Substitutions in a nanobody directed at a DUF488 protein

The target was a DUF488 family protein from Streptomyces morookaense, with the sequence: MRTRPFRLRIGRRRTHQQPEEATVAQGQQVRARRVYEDPERGDGTRVLVDRIWPRGLSKEKAALDEWCKAVAPSTALRRWYGHDPEKFAEFGRRYRAELRDAEHTEALRHLRELAGKRTLTLLTSTRECEISAAAVLTDILGD

Its site combined an arginine-rich strand near the amino terminus with neighbouring helices and loops. The binder was a nanobody that began as: QVQLQESGGGLVQPGGSLRLSCAASGTTLSKFLVGWYRQAPGKERELVASILTPRATLYAESVEGRFTISRDNVKNTLYLQMNSLKPEDTAMYYCRDYFYDSWGQGTQVTVSS

Predicted starting complex, target first:
């Protein structure tokens, strides 16, 4: 039987310290949400970044603007990671390396363009969104 | 290559506090995918705490609530605030930066009466 000797802590976003919404600039924020949560009016552009369509989800309920499979981690990397918090740091390093190949570079450039126009919400079926591939992407695109 | 340098170790009584620091030379220490490991004599090196993303941190259960990992974005320094220290916390503490695949040389923490 495996035990979990670690505690994952997720900080809250500090909204009162954030710039006000685009009173000056068009670009907003990039954030990650679970695709199974109900769409919110503030989601802006909704892009699924999983390689495989989420189980049990209809297109109507997903309410996606786009499905960007090309940006997702390789199947091998996803399987190795298994969403193990102890592996997330190494996953992030390997995924960033994958994002430098030609296919991922084009997908990433496209996401940057979307993020420049309005809020970009990256969607994933992953239960722990904060240690997902989408979380890595929000960090990269927020630079 | 990137060199990491830890500091702030020392001898402290049980219940005491220490703050460890880690900085990089040759480049800027990564903002996340960084962490602290420790190795006690005769034991394997183990993860203590890490910053995984801007909002996600990971702590070993043995230190949760007593230790706090943080990063100063002006000084580009990683910290480990260690409170309520116990003899079991005695170890060599190492800084880790996954992005550069780099380790520090370590700083000794000894908790004894």
């Amino acid at each position: 039987m495996r035990t979990r000797p670690f505690r994952l802590r997720i900080g809250r976003r500090r909204t009162h310290q954030q710039p006000e919404e685009a009173t000056v600039a068009q670009g907003q924020q990039v954030r990650a949400r679970r695709v199974y949560e109900d769409p919110e009016r503030g989601d802006g552009t909704r892009v699924l970044v999983d390689r495989i369509w989420p189980r049990g989800l209809s297109k109507e309920k997903a309410a996606l603007d786009e499905w960007c499979k090309a940006v997702a981690p390789s199947t091998a990397l996803r399987r190795w990671y298994g969403h193990d918090p102890e592996k997330f740091a190494e996953f992030g390093r390997r995924y960033r390396a994958e994002l430098r190949d030609a296919e991922h570079t084009e997908a990433l450039r496209h996401l940057r363009e979307l993020a420049g126009k309005r809020t970009l919400t990256l969607l994933t079926s992953t239960r722990e969104c904060e240690i997902s591939a989408a979380a890595v992407l929000t960090d990269i695109l927020g630079d | 290559q990137v060199q990491l340098q830890e500091s702030g170790g020392g001898l402290v009584q049980p219940g005491g506090s220490l703050r460890l620091s880690c900085a990089a030379s040759g480049t800027t220490l990564s903002k996340f995918l960084v962490g602290w490991y420790r190795q006690a004599p005769g034991k394997e090196r183990e993860l203590v705490a890490s910053i995984l993303t801007p909002r996600a941190t990971l702590y070993a259960e043995s230190v949760e609530g007593r230790f706090t990992i943080s990063r100063d974005n002006v000084k580009n320094t990683l910290y480990l605030q260690m409170n309520s220290l116990k003899p079991e916390d005695t170890a060599m503490y190492y800084c880790r930066d996954y992005f550069y695949d780099s380790w520090g040389q370590g700083t000794q923490v000894t908790v004894s009466s």

All structures, and every gain or loss of binding, were computed rather than measured. Residues are numbered sequentially along each chain, not by an antibody scheme.

The first variant changed tyrosine 98 to tryptophan in the binder's CDR3, where the tyrosine lay against target Ala89 and Glu90. In the prediction, the change helped greatly. Tryptophan kept both partners, and binder Arg96 and Asp101 now sat near target Arg93. The larger ring probably covered the helix more fully. This variant became the running best, the basis for further substitutions.

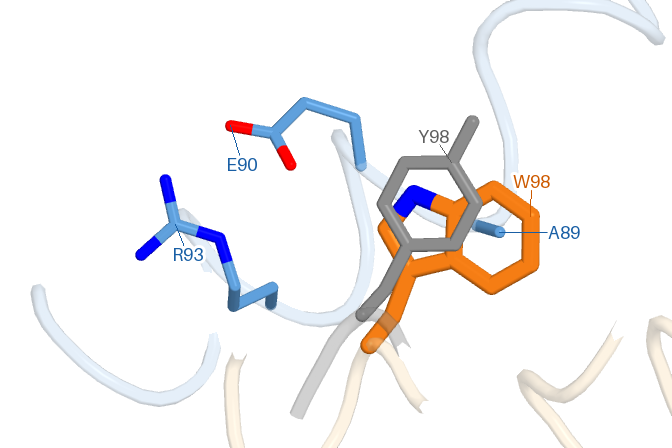
Tyrosine 98 (gray) to tryptophan (orange), with target Ala89, Glu90 and Arg93 in blue. Throughout, dashed lines are the polar contacts of just the one model drawn; the description keeps to bonds found in a majority of the models.

Next, binder arginine 96 was changed to tyrosine. This CDR3 arginine lay close to the like charge of target Arg93. With tyrosine, the binder was predicted to bind far less tightly. No reliable bound arrangement emerged, so the contacts could not explain why removing an apparent repulsion hurt.

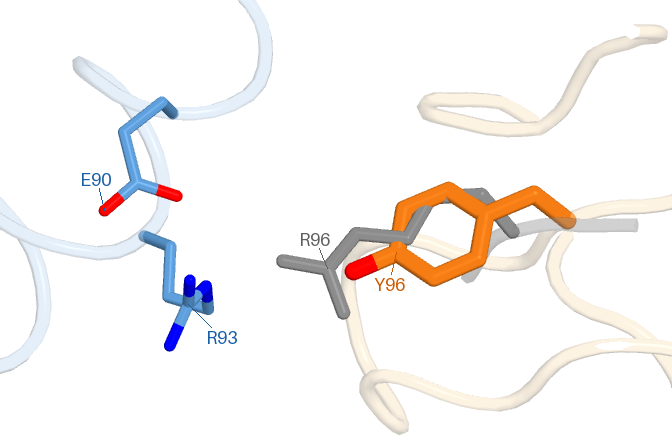
Arginine 96 to tyrosine, with target Glu90 and Arg93.

In CDR2, threonine 53 to serine altered a residue that touched target Phe88 and hydrogen-bonded to Glu130. Predicted binding improved. Serine bonded to both the side chain and backbone of Glu130, while binder Leu52 reached target Ile131 and binder Arg55 added contacts with Gly11 and Glu130. Losing the threonine methyl group may have let the loop settle closer. Ser53 joined Trp98 in the running best.

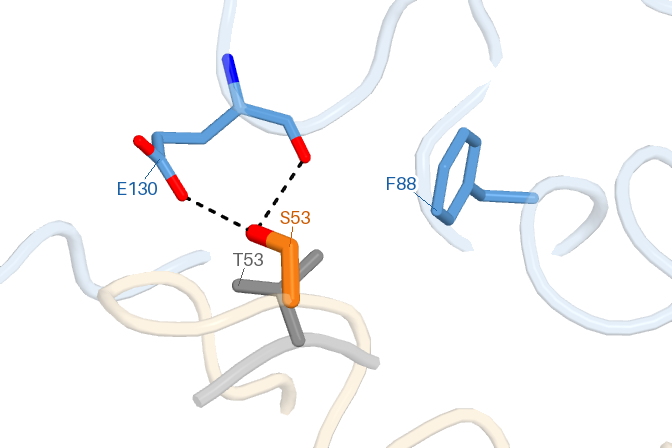
Threonine 53 to serine, with target Phe88 and Glu130.

Leucine 58 to glutamine replaced a CDR2 side chain lying among target Phe6, Leu8 and Pro85. Computed binding was much worse, and the nanobody could not be placed with confidence. A polar amide was probably ill suited to this hydrophobic patch.

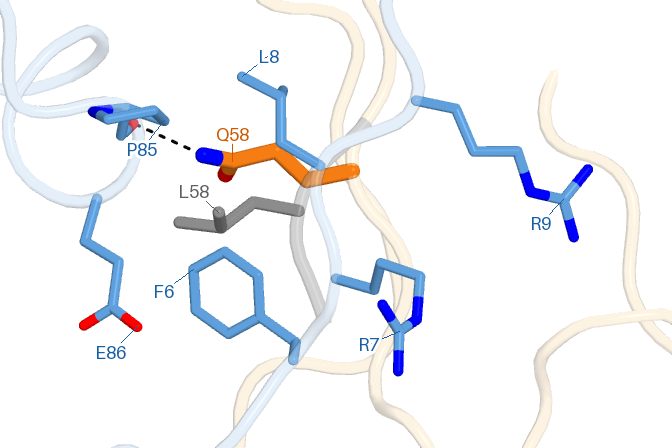
Leucine 58 to glutamine, with target Phe6, Leu8, Pro85 and their neighbours.

Arginine 55 to glutamate reversed a charge in CDR2. The arginine hydrogen-bonded to target Gly11, touched Arg13 and formed a salt bridge with Glu130. The change was predicted to hurt badly. Glutamate kept the backbone pairing with Gly11 and still touched Glu130, but the salt bridge vanished, as did a bond from binder Ser53 to Glu130. The two carboxylates presumably repelled each other.

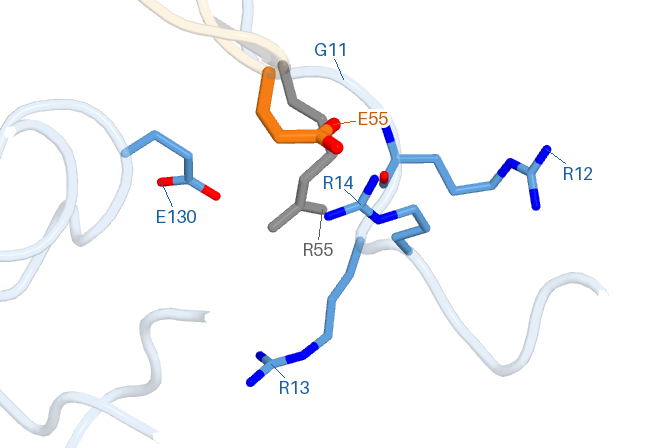
Arginine 55 to glutamate, with target Gly11 through Arg14 and Glu130.

Arginine 55 to glycine removed the same side chain from its place by target Gly11 and Glu130. The binder was expected to bind far less tightly than the running best, and no dependable complex was found. Since glycine carries no charge, the arginine itself seemed to matter, although added loop flexibility could have contributed.

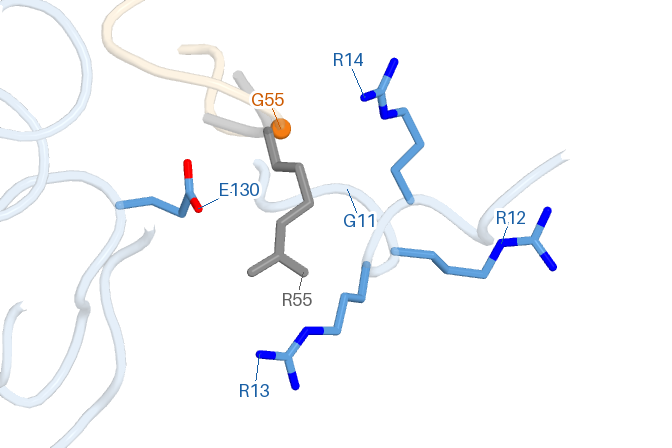
Arginine 55 to glycine, laid onto the earlier design's pose, with target Gly11 through Arg14 and Glu130.

In CDR1, leucine 33 to phenylalanine enlarged a residue resting on target Phe88, Ala89 and Gly92. Modelled binding fell sharply. The ring touched the same residues, but CDR2 lost its contact with target Ile131 and backbone hydrogen bonds involving Glu130. The extra bulk may have propped the binder away from that loop.

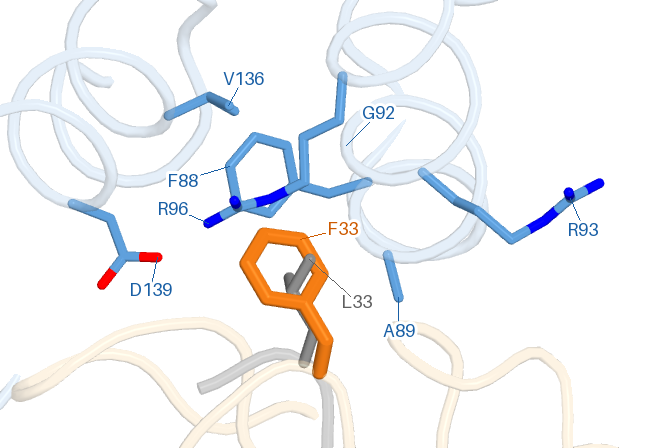
Leucine 33 to phenylalanine, with target Phe88, Ala89, Gly92 and nearby residues.

Leucine 58 to valine shortened the side chain that met target Phe6, Leu8 and Pro85. Under this substitution, predicted binding was far worse, with no trustworthy placement of the binder. Hydrophobicity alone was apparently insufficient, perhaps because valine branches too near the backbone to reach the patch.

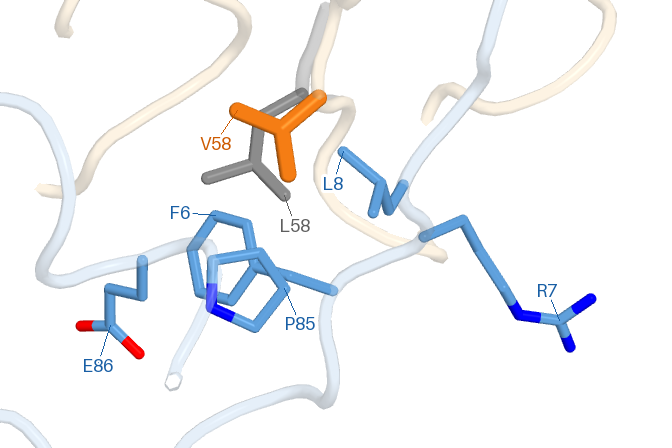
Leucine 58 to valine, with target Phe6 through Leu8, Pro85 and Glu86.

Tyrosine 59 to lysine changed a CDR2 residue that paired its backbone with target Arg7 and leaned on Arg9. The change seemed to do little to computed binding and was not kept. Lysine lost the Arg9 contact but preserved the backbone hydrogen bond, suggesting that the main chain mattered more here than the ring.

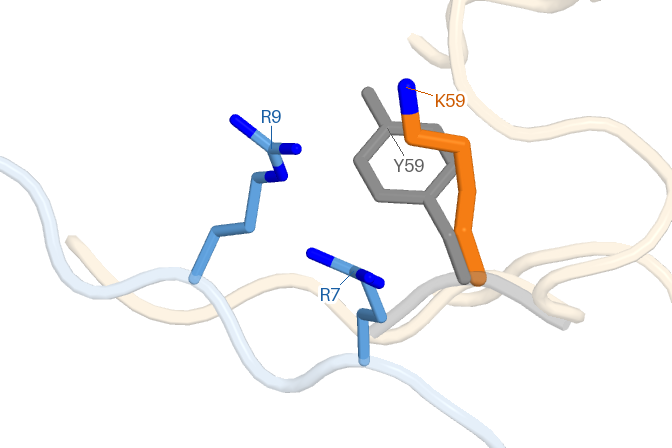
Tyrosine 59 to lysine, with target Arg7 and Arg9.

Alanine 56 to valine, also in CDR2, replaced a methyl group that only grazed target Leu8, Arg9, Ile10, Glu130 and Ile131. With valine, the binder was predicted to bind less tightly. Valine pressed against Glu130, while binder Leu33 lost Phe88, Leu52 lost Ile131 and Ser53 lost its bond to the Glu130 backbone. There was probably too little room for a branched side chain.

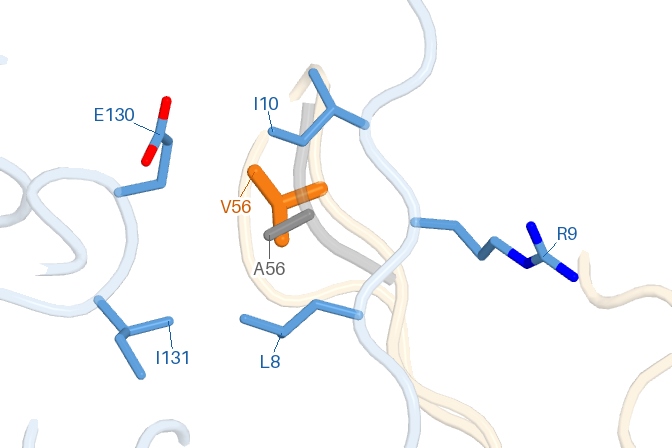
Alanine 56 to valine, with target Leu8 through Ile10, Glu130 and Ile131.

Leucine 58 to tyrosine put an aromatic ring where leucine touched target Phe6, Leu8 and Pro85. Predicted binding was greatly reduced. Tyrosine retained only Pro85, and contacts with target Asp139, Ile131 and the Glu130 backbone disappeared. New ones, including a salt bridge from binder Asp101 to target Arg93, did not compensate. The ring probably fitted poorly and shifted the binder.

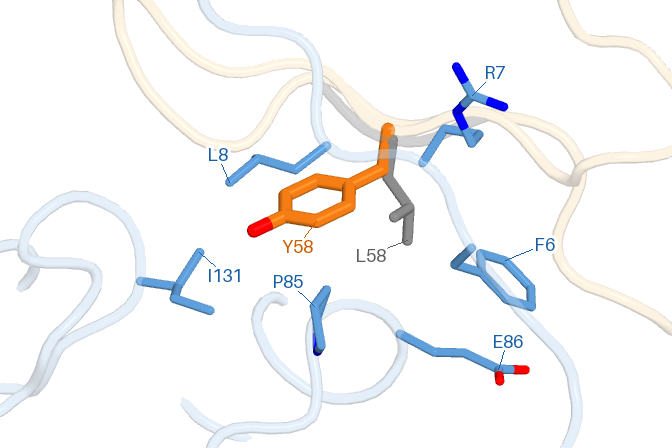
Leucine 58 to tyrosine, with target Phe6 through Leu8, Pro85, Glu86 and Ile131.

Serine 53 to glycine removed the hydroxyl that bonded to target Glu130. Computed binding was essentially unaffected, and serine stayed. Glycine made no lasting contact, and binder Leu52 parted from target Ile131. The earlier gain at this position therefore probably owed more to shedding threonine's bulk than to serine's hydrogen bonds.

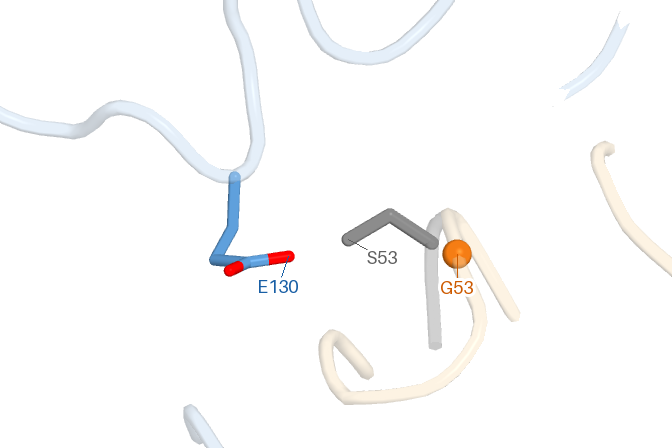
Serine 53 to glycine, with target Glu130.

In CDR3, phenylalanine 99 to leucine replaced a ring lying against the target's Arg96. The change was predicted to help. Leucine touched the same arginine, so the contacts left the gain unexplained. Leu99 was carried into the running best.

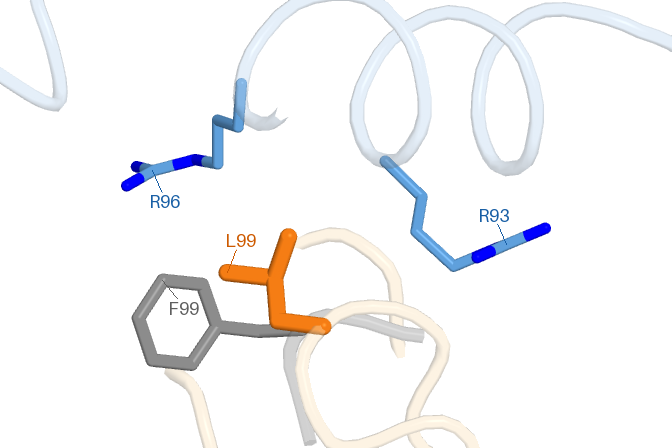
Phenylalanine 99 to leucine, with target Arg93 and Arg96.

Leucine 99 to glycine then took away the side chain touching target Arg96. The modelled binder held about as tightly, and leucine was retained. Glycine had no persistent partner, but binder Asp101 gained a salt bridge with target Arg93, and binder Ser53 packed against Glu130. These may have offset the loss, or the advantage at position 99 may have lain simply in losing the ring.

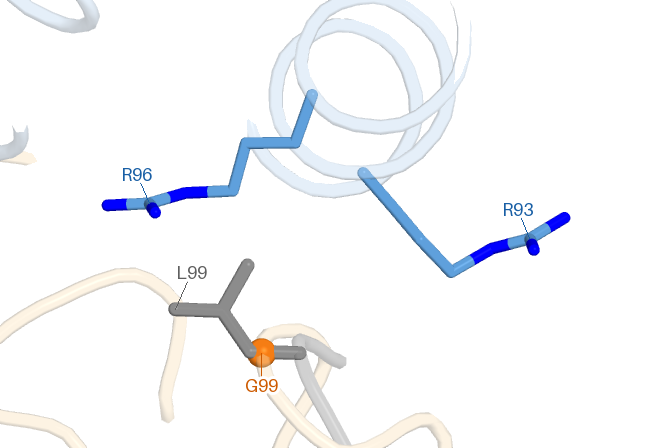
Leucine 99 to glycine, with target Arg93 and Arg96.

Proline 54 to lysine changed a CDR2 residue that only brushed target Glu130. Predicted binding was about unchanged, and proline remained. Lysine likewise hardly reached Glu130, while binder Ala56 gained a contact there and binder Leu58 lost one with target Glu86. The new charge formed no salt bridge, probably because it sat at the edge of the interface.

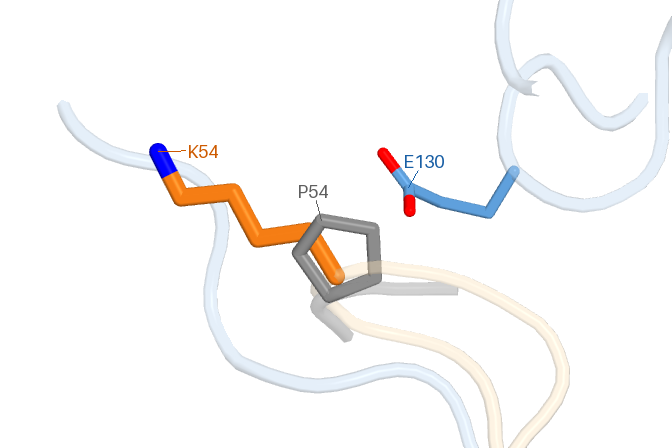
Proline 54 to lysine, with target Glu130.

The best design overall carried Ser53, Trp98 and Leu99, and was predicted to bind far better than the starting nanobody, through a confidently modelled interface. Its sequence was: QVQLQESGGGLVQPGGSLRLSCAASGTTLSKFLVGWYRQAPGKERELVASILSPRATLYAESVEGRFTISRDNVKNTLYLQMNSLKPEDTAMYYCRDWLYDSWGQGTQVTVSS

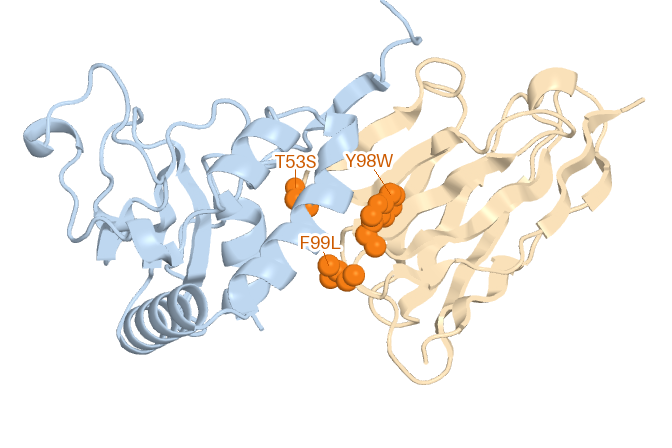
The final complex, with the target pale blue, the binder pale orange and the substituted side chains as orange spheres.

The predictions favored a binder whose residues 55, 57, 59 and 61 paired backbone to backbone with the target's amino-terminal strand and its flanks. Along that stretch they called for arginine at 55, facing target Glu130, and leucine at 58, fitted to the patch of Phe6, Leu8 and Pro85. Against the target helix, they preferred a broad tryptophan ring at binder position 98, leucine at 33 and arginine over tyrosine at 96.

Smaller side chains were favored at 53 and 99, while 54 and 59 tolerated lysine. The changes to avoid, by these predictions, were added bulk at 33 or 56, loss of the arginine at 55, and a polar, shorter or aromatic replacement at 58.